Changes to a 69-residue minibinder against an AhpD family protein

The target was the alkylhydroperoxidase AhpD family core domain-containing protein from Chryseobacterium arachidis.

Target sequence: MSARFNWTTLHPAAYKAGIGIEMALQNSFLDPIQKELIKIRSSQINGCAFCLDMHTKDALKHGETPQRIFILNAWRDAKEFFTEEEQVILMITEEITLINQKGLTEETYEKAKKLFDETQISQIIMAAVAINMWNRIAKASHMEIGK

Starting binder sequence: DDEEIEIAREFKKIYKEAFEEVNGDDSDEISDDELDDFVDNNTFLVGFWIKLHGLDLSVDEFLELLKEL

Structure prediction before any mutation:
Amino acid sequence: MSARFNWTTLHPAAYKAGIGIEMALQNSFLDPIQKELIKIRSSQINGCAFCLDMHTKDALKHGETPQRIFILNAWRDAKEFFTEEEQVILMITEEITLINQKGLTEETYEKAKKLFDETQISQIIMAAVAINMWNRIAKASHMEIGK
Amino acid sequence: DDEEIEIAREFKKIYKEAFEEVNGDDSDEISDDELDDFVDNNTFLVGFWIKLHGLDLSVDEFLELLKEL
Repeated sequence: MSARFNWTTLHPAAYKAGIGIEMALQNSFLDPIQKELIKIRSSQINGCAFCLDMHTKDALKHGETPQRIFILNAWRDAKEFFTEEEQVILMITEEITLINQKGLTEETYEKAKKLFDETQISQIIMAAVAINMWNRIAKASHMEIGK
Repeated sequence: DDEEIEIAREFKKIYKEAFEEVNGDDSDEISDDELDDFVDNNTFLVGFWIKLHGLDLSVDEFLELLKEL
């Protein structure tokens, strides 16, 4: 089974804009492990196999452990494995990904302000939005893993 | 082969344009170190390109091709 279409050929300017967003995120305060947590968690929620395959491999390359990846979808019952900062990053990621539920709640935003400044919070949000864009393109175009 | 080279050239053109827009004009060359750094931090984007274009290359193989261009 192949992809439905090649989005990058149909919309090269949009792909370029996506590269630009990721370059801006590379310049953000987020380290590679923090970024991959956002990307993996959103990809789990959205069910994007292509994104999960790529981002779990990238996370391991940057020093993440398999154990943390295995338990990530249950992180609320495994808080000892994730720092306070990582927990708030994950809360924001889940609420941005599940935007139609309650959006970014005041409770989460208040917790975020205790750990991060306004620029950093906006960068966490931007990273969550960006991976959601990639998840949706990959899913809509039926991108396969393992090819 | 010629088709793989053409697809890699198009990626490099798009990357250079994005780099210039985000970081300002850095003259006319992308260094091997800049490509390494980008791909190390953005393996997904490169894999996304490779997959959609149907290339039978790994990300590392594609990176080596980009360096040759």

All structures and binding effects described here were predicted by computation, and none was measured.

The first variant was F38Y+L45R. Binder Phe38 lay against target Ile19 and Met23, while Leu45 touched target Ile19, Glu22 and Trp134 and hydrogen-bonded through its backbone to target Tyr15. Computed binding went down, and the starting design remained the incumbent. Both new residues kept these contacts, and Arg45 formed a salt bridge with target Glu22, but it also approached the like-charged target Lys39. Repulsion, or the cost of placing polar groups on a largely hydrophobic surface, may have outweighed the salt bridge.

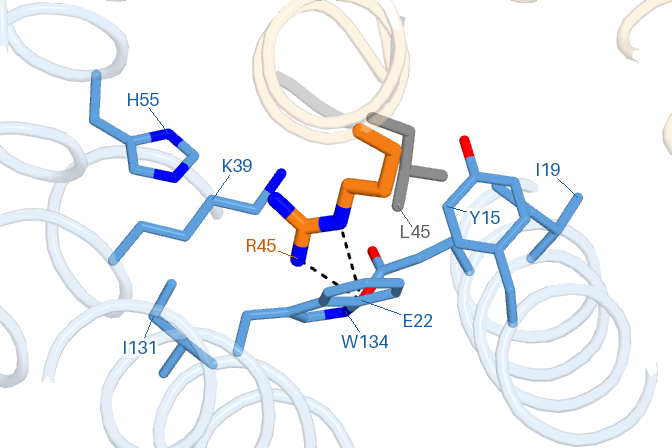
L45R near target Tyr15, Ile19, Glu22, Lys39 and Trp134, with the old side chain gray, the new one orange and target residues blue. Here and below, any dashes link polar atoms that lie close in one sampled model; only those that persist from model to model count as bonds in the text.

D40N altered a binder residue whose backbone was hydrogen-bonded to target His62. Predicted affinity was essentially unchanged, and the change was not kept. Asn40 only grazed His62, suggesting that neither the bond nor the negative charge contributed much.

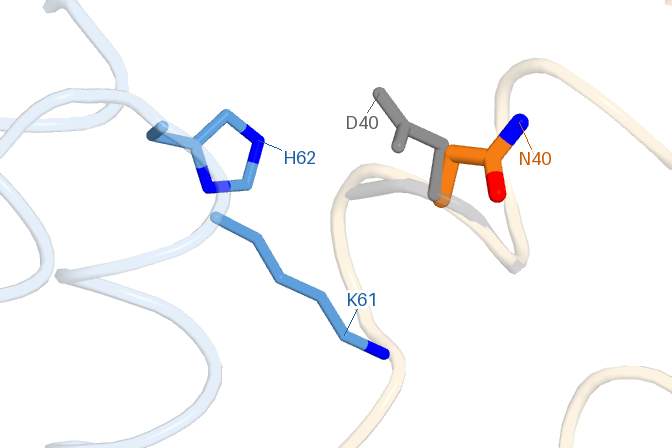
D40N beside target Lys61 and His62.

In E21K+L52T, the original Glu21 formed a salt bridge with target Lys16, and Leu52 rested against target Asn6 and Met143, with a backbone hydrogen bond to Asn6. The pair was predicted to weaken binding and was dropped. Lys21 found no lasting partner, as expected of a positive charge facing another. The shorter Thr52 still touched Met143 and hydrogen-bonded to target Thr8, but lost Asn6. Either loss could have been responsible.

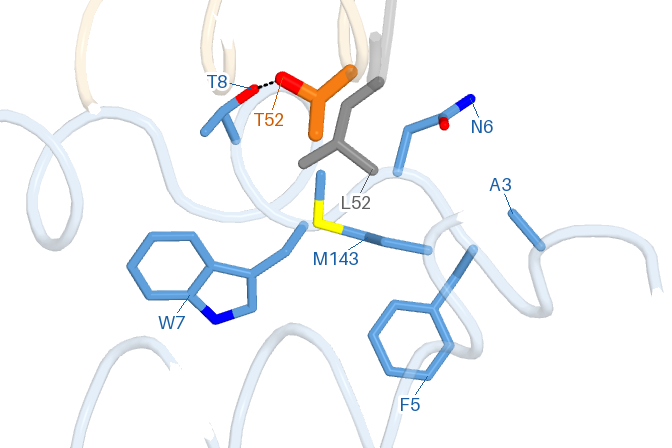
L52T among target Asn6, Trp7, Thr8 and Met143.

K51E reversed the charge of a binder lysine that touched target Phe50, Met143 and Glu144 and hydrogen-bonded to the Glu144 backbone. Computed binding stayed about level, so the incumbent stood. Glu51 retained only Met143, while binder Tyr15 shifted from target Met23 toward target Tyr15 and Ile19. The lysine appeared dispensable, although this rearrangement may have offset its loss.

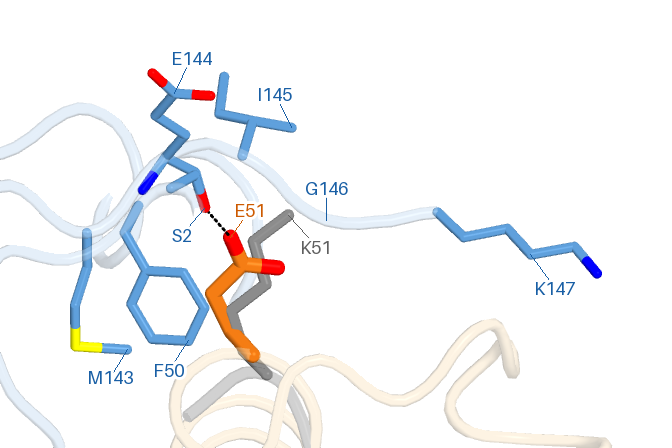
K51E near target Phe50, Met143 and Glu144.

V22Y+L52M replaced Val22, which contacted target Gly20 and Met23, and Leu52, beside target Asn6 and Met143. Predicted affinity increased, and this variant became the incumbent. Tyr22 lay across target Met23 and Ala24 and hydrogen-bonded to target Asn27. Met52 preserved the leucine's contacts and also reached target Trp7 and Thr8. Both longer side chains probably covered more of the target surface, though their contributions were not separated.

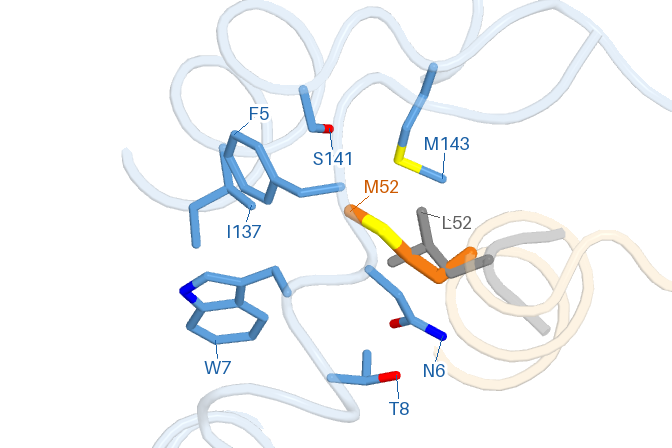
L52M among target Asn6, Trp7, Thr8 and Met143.

E20K changed a binder glutamate that had no consistent contact with the target. Predicted binding was neither stronger nor weaker, and the change was set aside. Lys20 likewise stayed clear of the target. Binder Tyr22 moved toward target Lys16, Ala17 and Gly20 and gave up its bond to Asn27, which suggested that the ring had more than one acceptable placement.

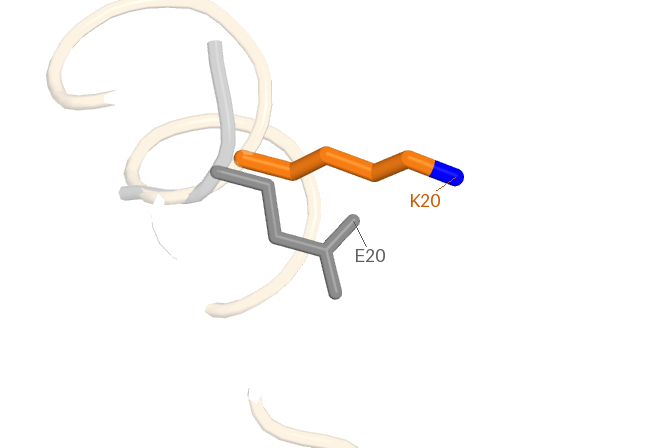
E20K, with no target residue near enough to be drawn.

E21D+N42Q+K51V involved Glu21, paired with target Lys16; Asn42, now only brushing target Glu22 and Gln26; and Lys51, against target Phe50, Met143 and Glu144. Computed binding went up, and all three changes were carried forward. Asp21 maintained the salt bridge, and Gln42 hydrogen-bonded to Gln26 and the Glu22 backbone. Val51 lost Glu144 but kept Phe50 and Met143. The extra reach of glutamine and a nonpolar side chain beside nonpolar partners were both plausible sources of the gain.

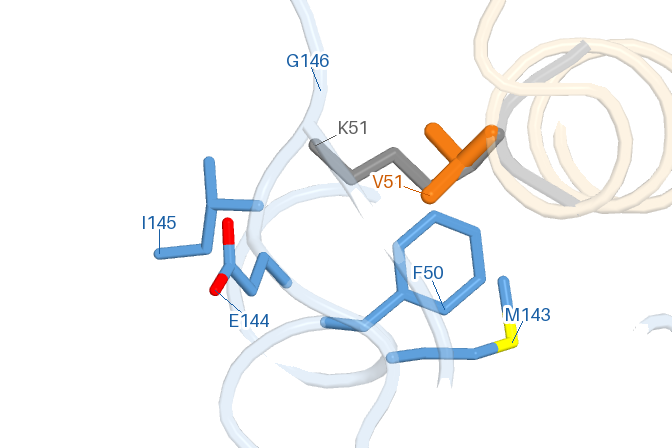
K51V near target Phe50, Met143 and Glu144.

L45A+F48V shortened two residues of the binder's third helix. Leu45 contacted target Ile19, Glu22 and Trp134, and Phe48 sat among target Trp7, Thr8, Tyr15, Phe50, Trp134, Ile137 and Met143. Predicted affinity decreased sharply, and the incumbent was retained. Ala45 lost Ile19 and Glu22, while Val48 reached only Phe50, Trp134 and Met143. The smaller side chains probably left this aromatic, hydrophobic pocket underfilled.

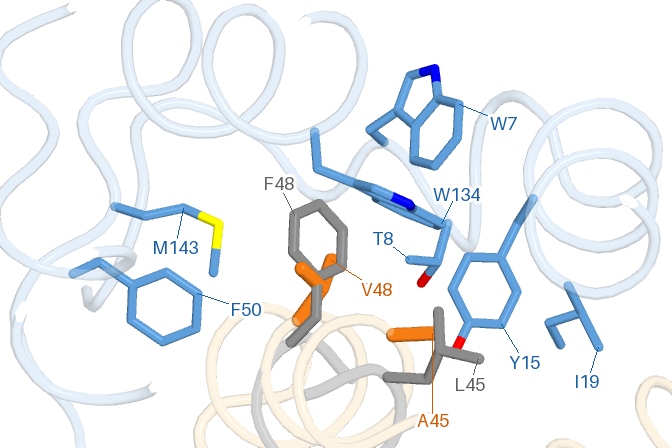
L45A and F48V amid target Trp7, Tyr15, Ile19, Phe50, Trp134 and Met143.

D21E+Y22V+Q42N restored three starting residues. In the incumbent, Asp21 paired with target Lys16, Tyr22 engaged target Met23, Ala24 and Asn27, and Gln42 bonded to target Glu22 and Gln26. Predicted binding was weaker, and the reversions were discarded. Glu21 still formed the salt bridge, but Val22 touched only Met23 and Asn42 lacked the glutamine's hydrogen bonds. This pointed to position 22, position 42 or both as useful parts of the earlier gains.

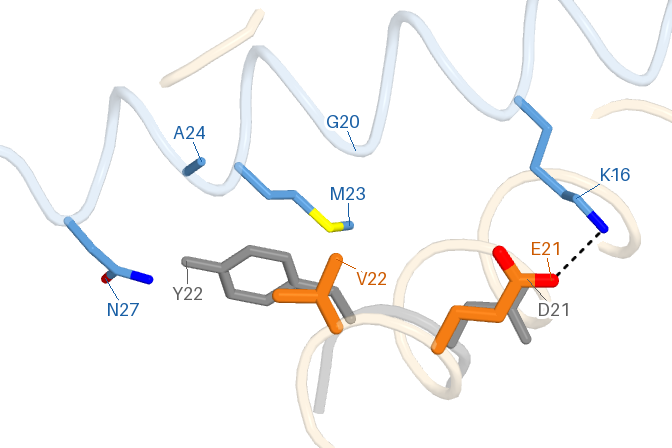
D21E and Y22V near target Lys16, Met23, Ala24 and Asn27.

L45A+L57F combined the truncation of Leu45, beside target Ile19, Glu22 and Trp134, with a change at Leu57, which scarcely reached target Lys147. Computed binding went down, and neither change was adopted. Ala45 kept only its backbone bond to target Tyr15, while Phe57 remained as peripheral as the leucine. Lost packing at position 45 was the likelier cause, consistent with the earlier variant containing L45A.

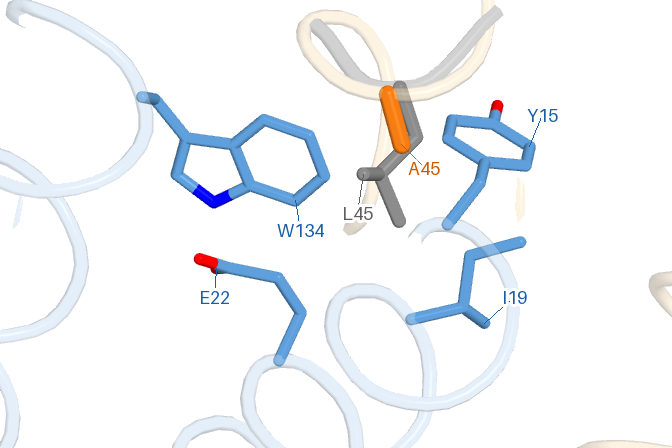
L45A near target Tyr15, Ile19, Glu22 and Trp134.

S58T added a methyl group to a binder loop serine in marginal contact with target Lys147. Predicted affinity held roughly steady, and the serine stayed. Thr58 did settle against Lys147, but a small contact with a flexible lysine at the end of the target chain was probably worth little.

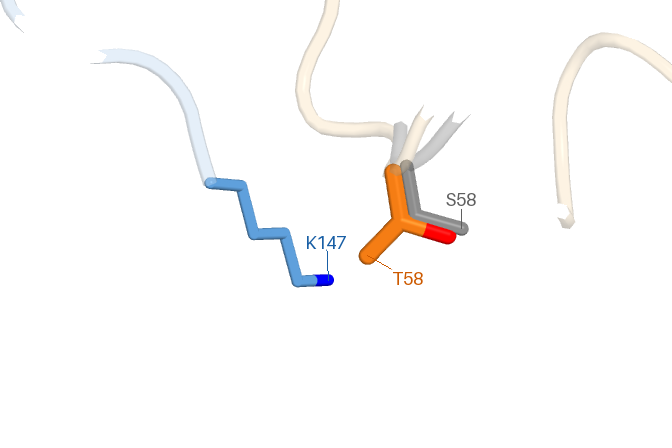
S58T beside target Lys147.

F19Y+G47Y+F48Y introduced three tyrosines. Phe19 touched target Met23, Gly47 lightly contacted target Phe50 and Met54, and Phe48 filled the pocket around target Trp7 and Trp134. The combination was predicted to weaken binding and was not retained. Tyr19 kept Met23, and Tyr47 leaned on Phe50 and Met54 and hydrogen-bonded to the backbone of target Gly146. Tyr48 bonded to Trp7 but lost target Tyr15 and Ile137, and binder Phe44 and Met52 also lost contacts. The added bulk, or a hydroxyl in the pocket, may have disturbed the seating of the third helix.

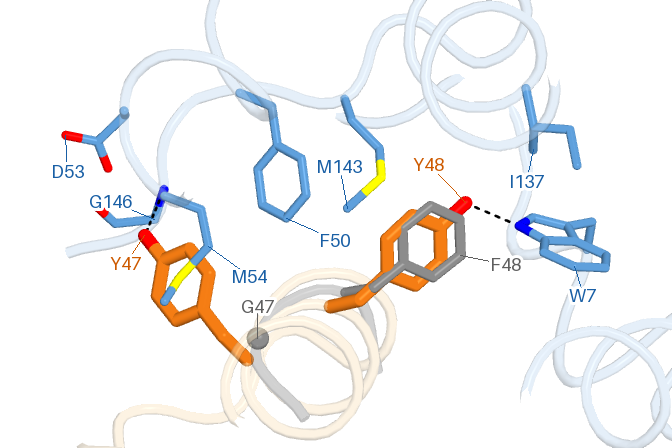
G47Y and F48Y among target Trp7, Phe50, Met54, Ile137 and Gly146.

A18L+D40A+S58E changed Ala18, which sat against target Lys16 and Ile19, together with Asp40 and Ser58, which only skimmed target Lys61 and His62, and target Lys147, respectively. Predicted binding was much weaker, leaving the incumbent in place. Leu18 kept the alanine's partners, Ala40 lost touch with the target, and Glu58 contacted Lys147. Nearby, binder Ile14, Phe19 and Tyr22 all lost contacts. Leucine may have wedged the first helix away from the target, although the change was not tested alone.

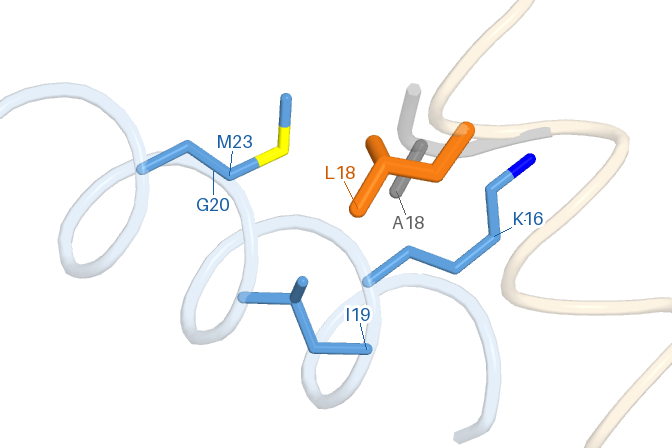
A18L facing target Lys16, Ile19, Gly20 and Met23.

Y15V replaced the binder tyrosine that lay against target Met23. Predicted affinity increased, and the variant became the incumbent. Val15 made only slight contact with target Ile19 and Met23, and binder His53 gained a contact with target Thr9. These contacts did not clearly explain the gain, though removing the ring may have let the binder settle more closely.

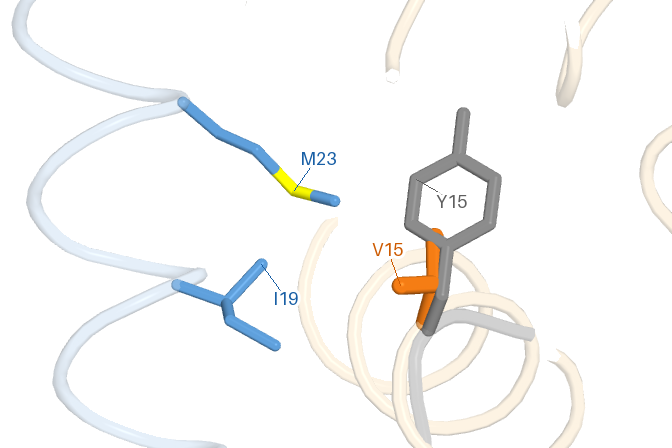
Y15V near target Ile19 and Met23.

F48M+H53N altered Phe48, in the hydrophobic pocket, and His53, which hydrogen-bonded to target Asn6 and touched target Thr9. Computed binding went down, and both original residues were kept. Asn53 lost Thr9 but bonded to both Asn6 and target Thr8. Met48 lost target Trp7, Phe50 and Ile137, suggesting that a flexible chain filled the pocket less well than a flat ring.

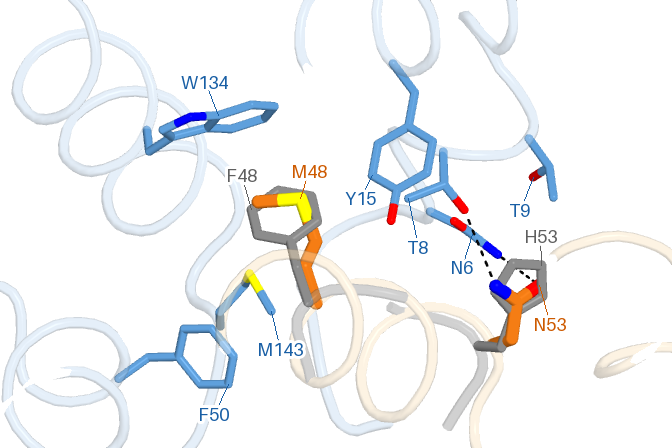
F48M and H53N among target Asn6, Thr8, Thr9, Tyr15, Phe50 and Trp134.

F19Y+D40E changed Phe19, against target Met23, and Asp40, which by then had no persistent target contact. Predicted affinity showed no clear change, and the incumbent stood. Tyr19 preserved the Met23 contact, and Glu40 stayed off the target. This tolerance suggested that the three-tyrosine variant had suffered mainly at position 47 or 48.

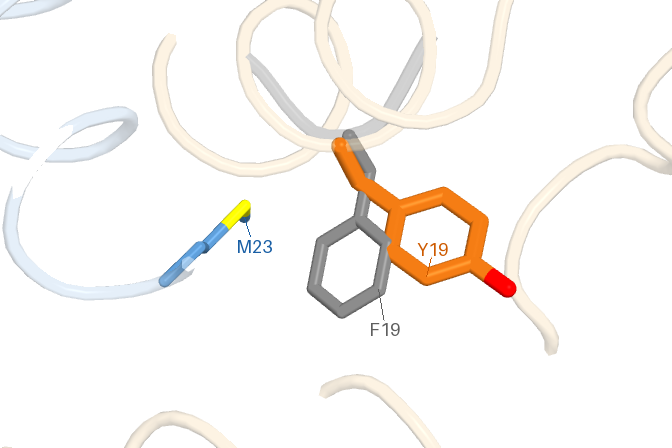
F19Y beside target Met23.

The best design overall carried Y15V+E21D+V22Y+N42Q+K51V+L52M. Its interface was modelled with confidence, and its predicted binding was much stronger than that of the starting design.

Final binder sequence: DDEEIEIAREFKKIVKEAFEDYNGDDSDEISDDELDDFVDNQTFLVGFWIVMHGLDLSVDEFLELLKEL

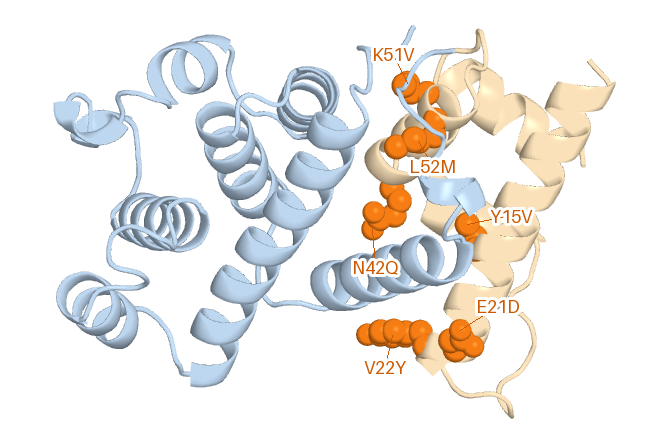
The final complex, with the target pale blue, the binder pale orange and side chains that differ from the start as orange spheres.

Overall, the predictions favored a hydrophobic face on the binder's third helix. Phe48 occupied the pocket formed by target Trp7, Tyr15, Phe50, Trp134, Ile137 and Met143, and Leu45 covered target Ile19 and Trp134. Binder Phe44, never varied, lay against target Phe50, Cys51, Met54, His55 and Trp134. The favored variants also had a small nonpolar residue at binder position 51, methionine at 52, and glutamine at 42 to reach target Gln26. On the first helix, the predictions favored valine over tyrosine at 15, alanine at 18, an acidic residue at 21 opposite target Lys16, and tyrosine at 22 over target Met23. Of the retained changes, only Y15V was tested alone.

Binder positions 20, 40 and 58 accepted some substitutions without predicted benefit. The changes to avoid, each inferred from combined variants, were alanine or arginine at 45; valine, methionine or tyrosine at 48; added bulk at 18 or 47; lysine at 21; and threonine at 52. New hydrogen bonds and salt bridges did not reliably raise predicted affinity when the hydrophobic packing was disturbed.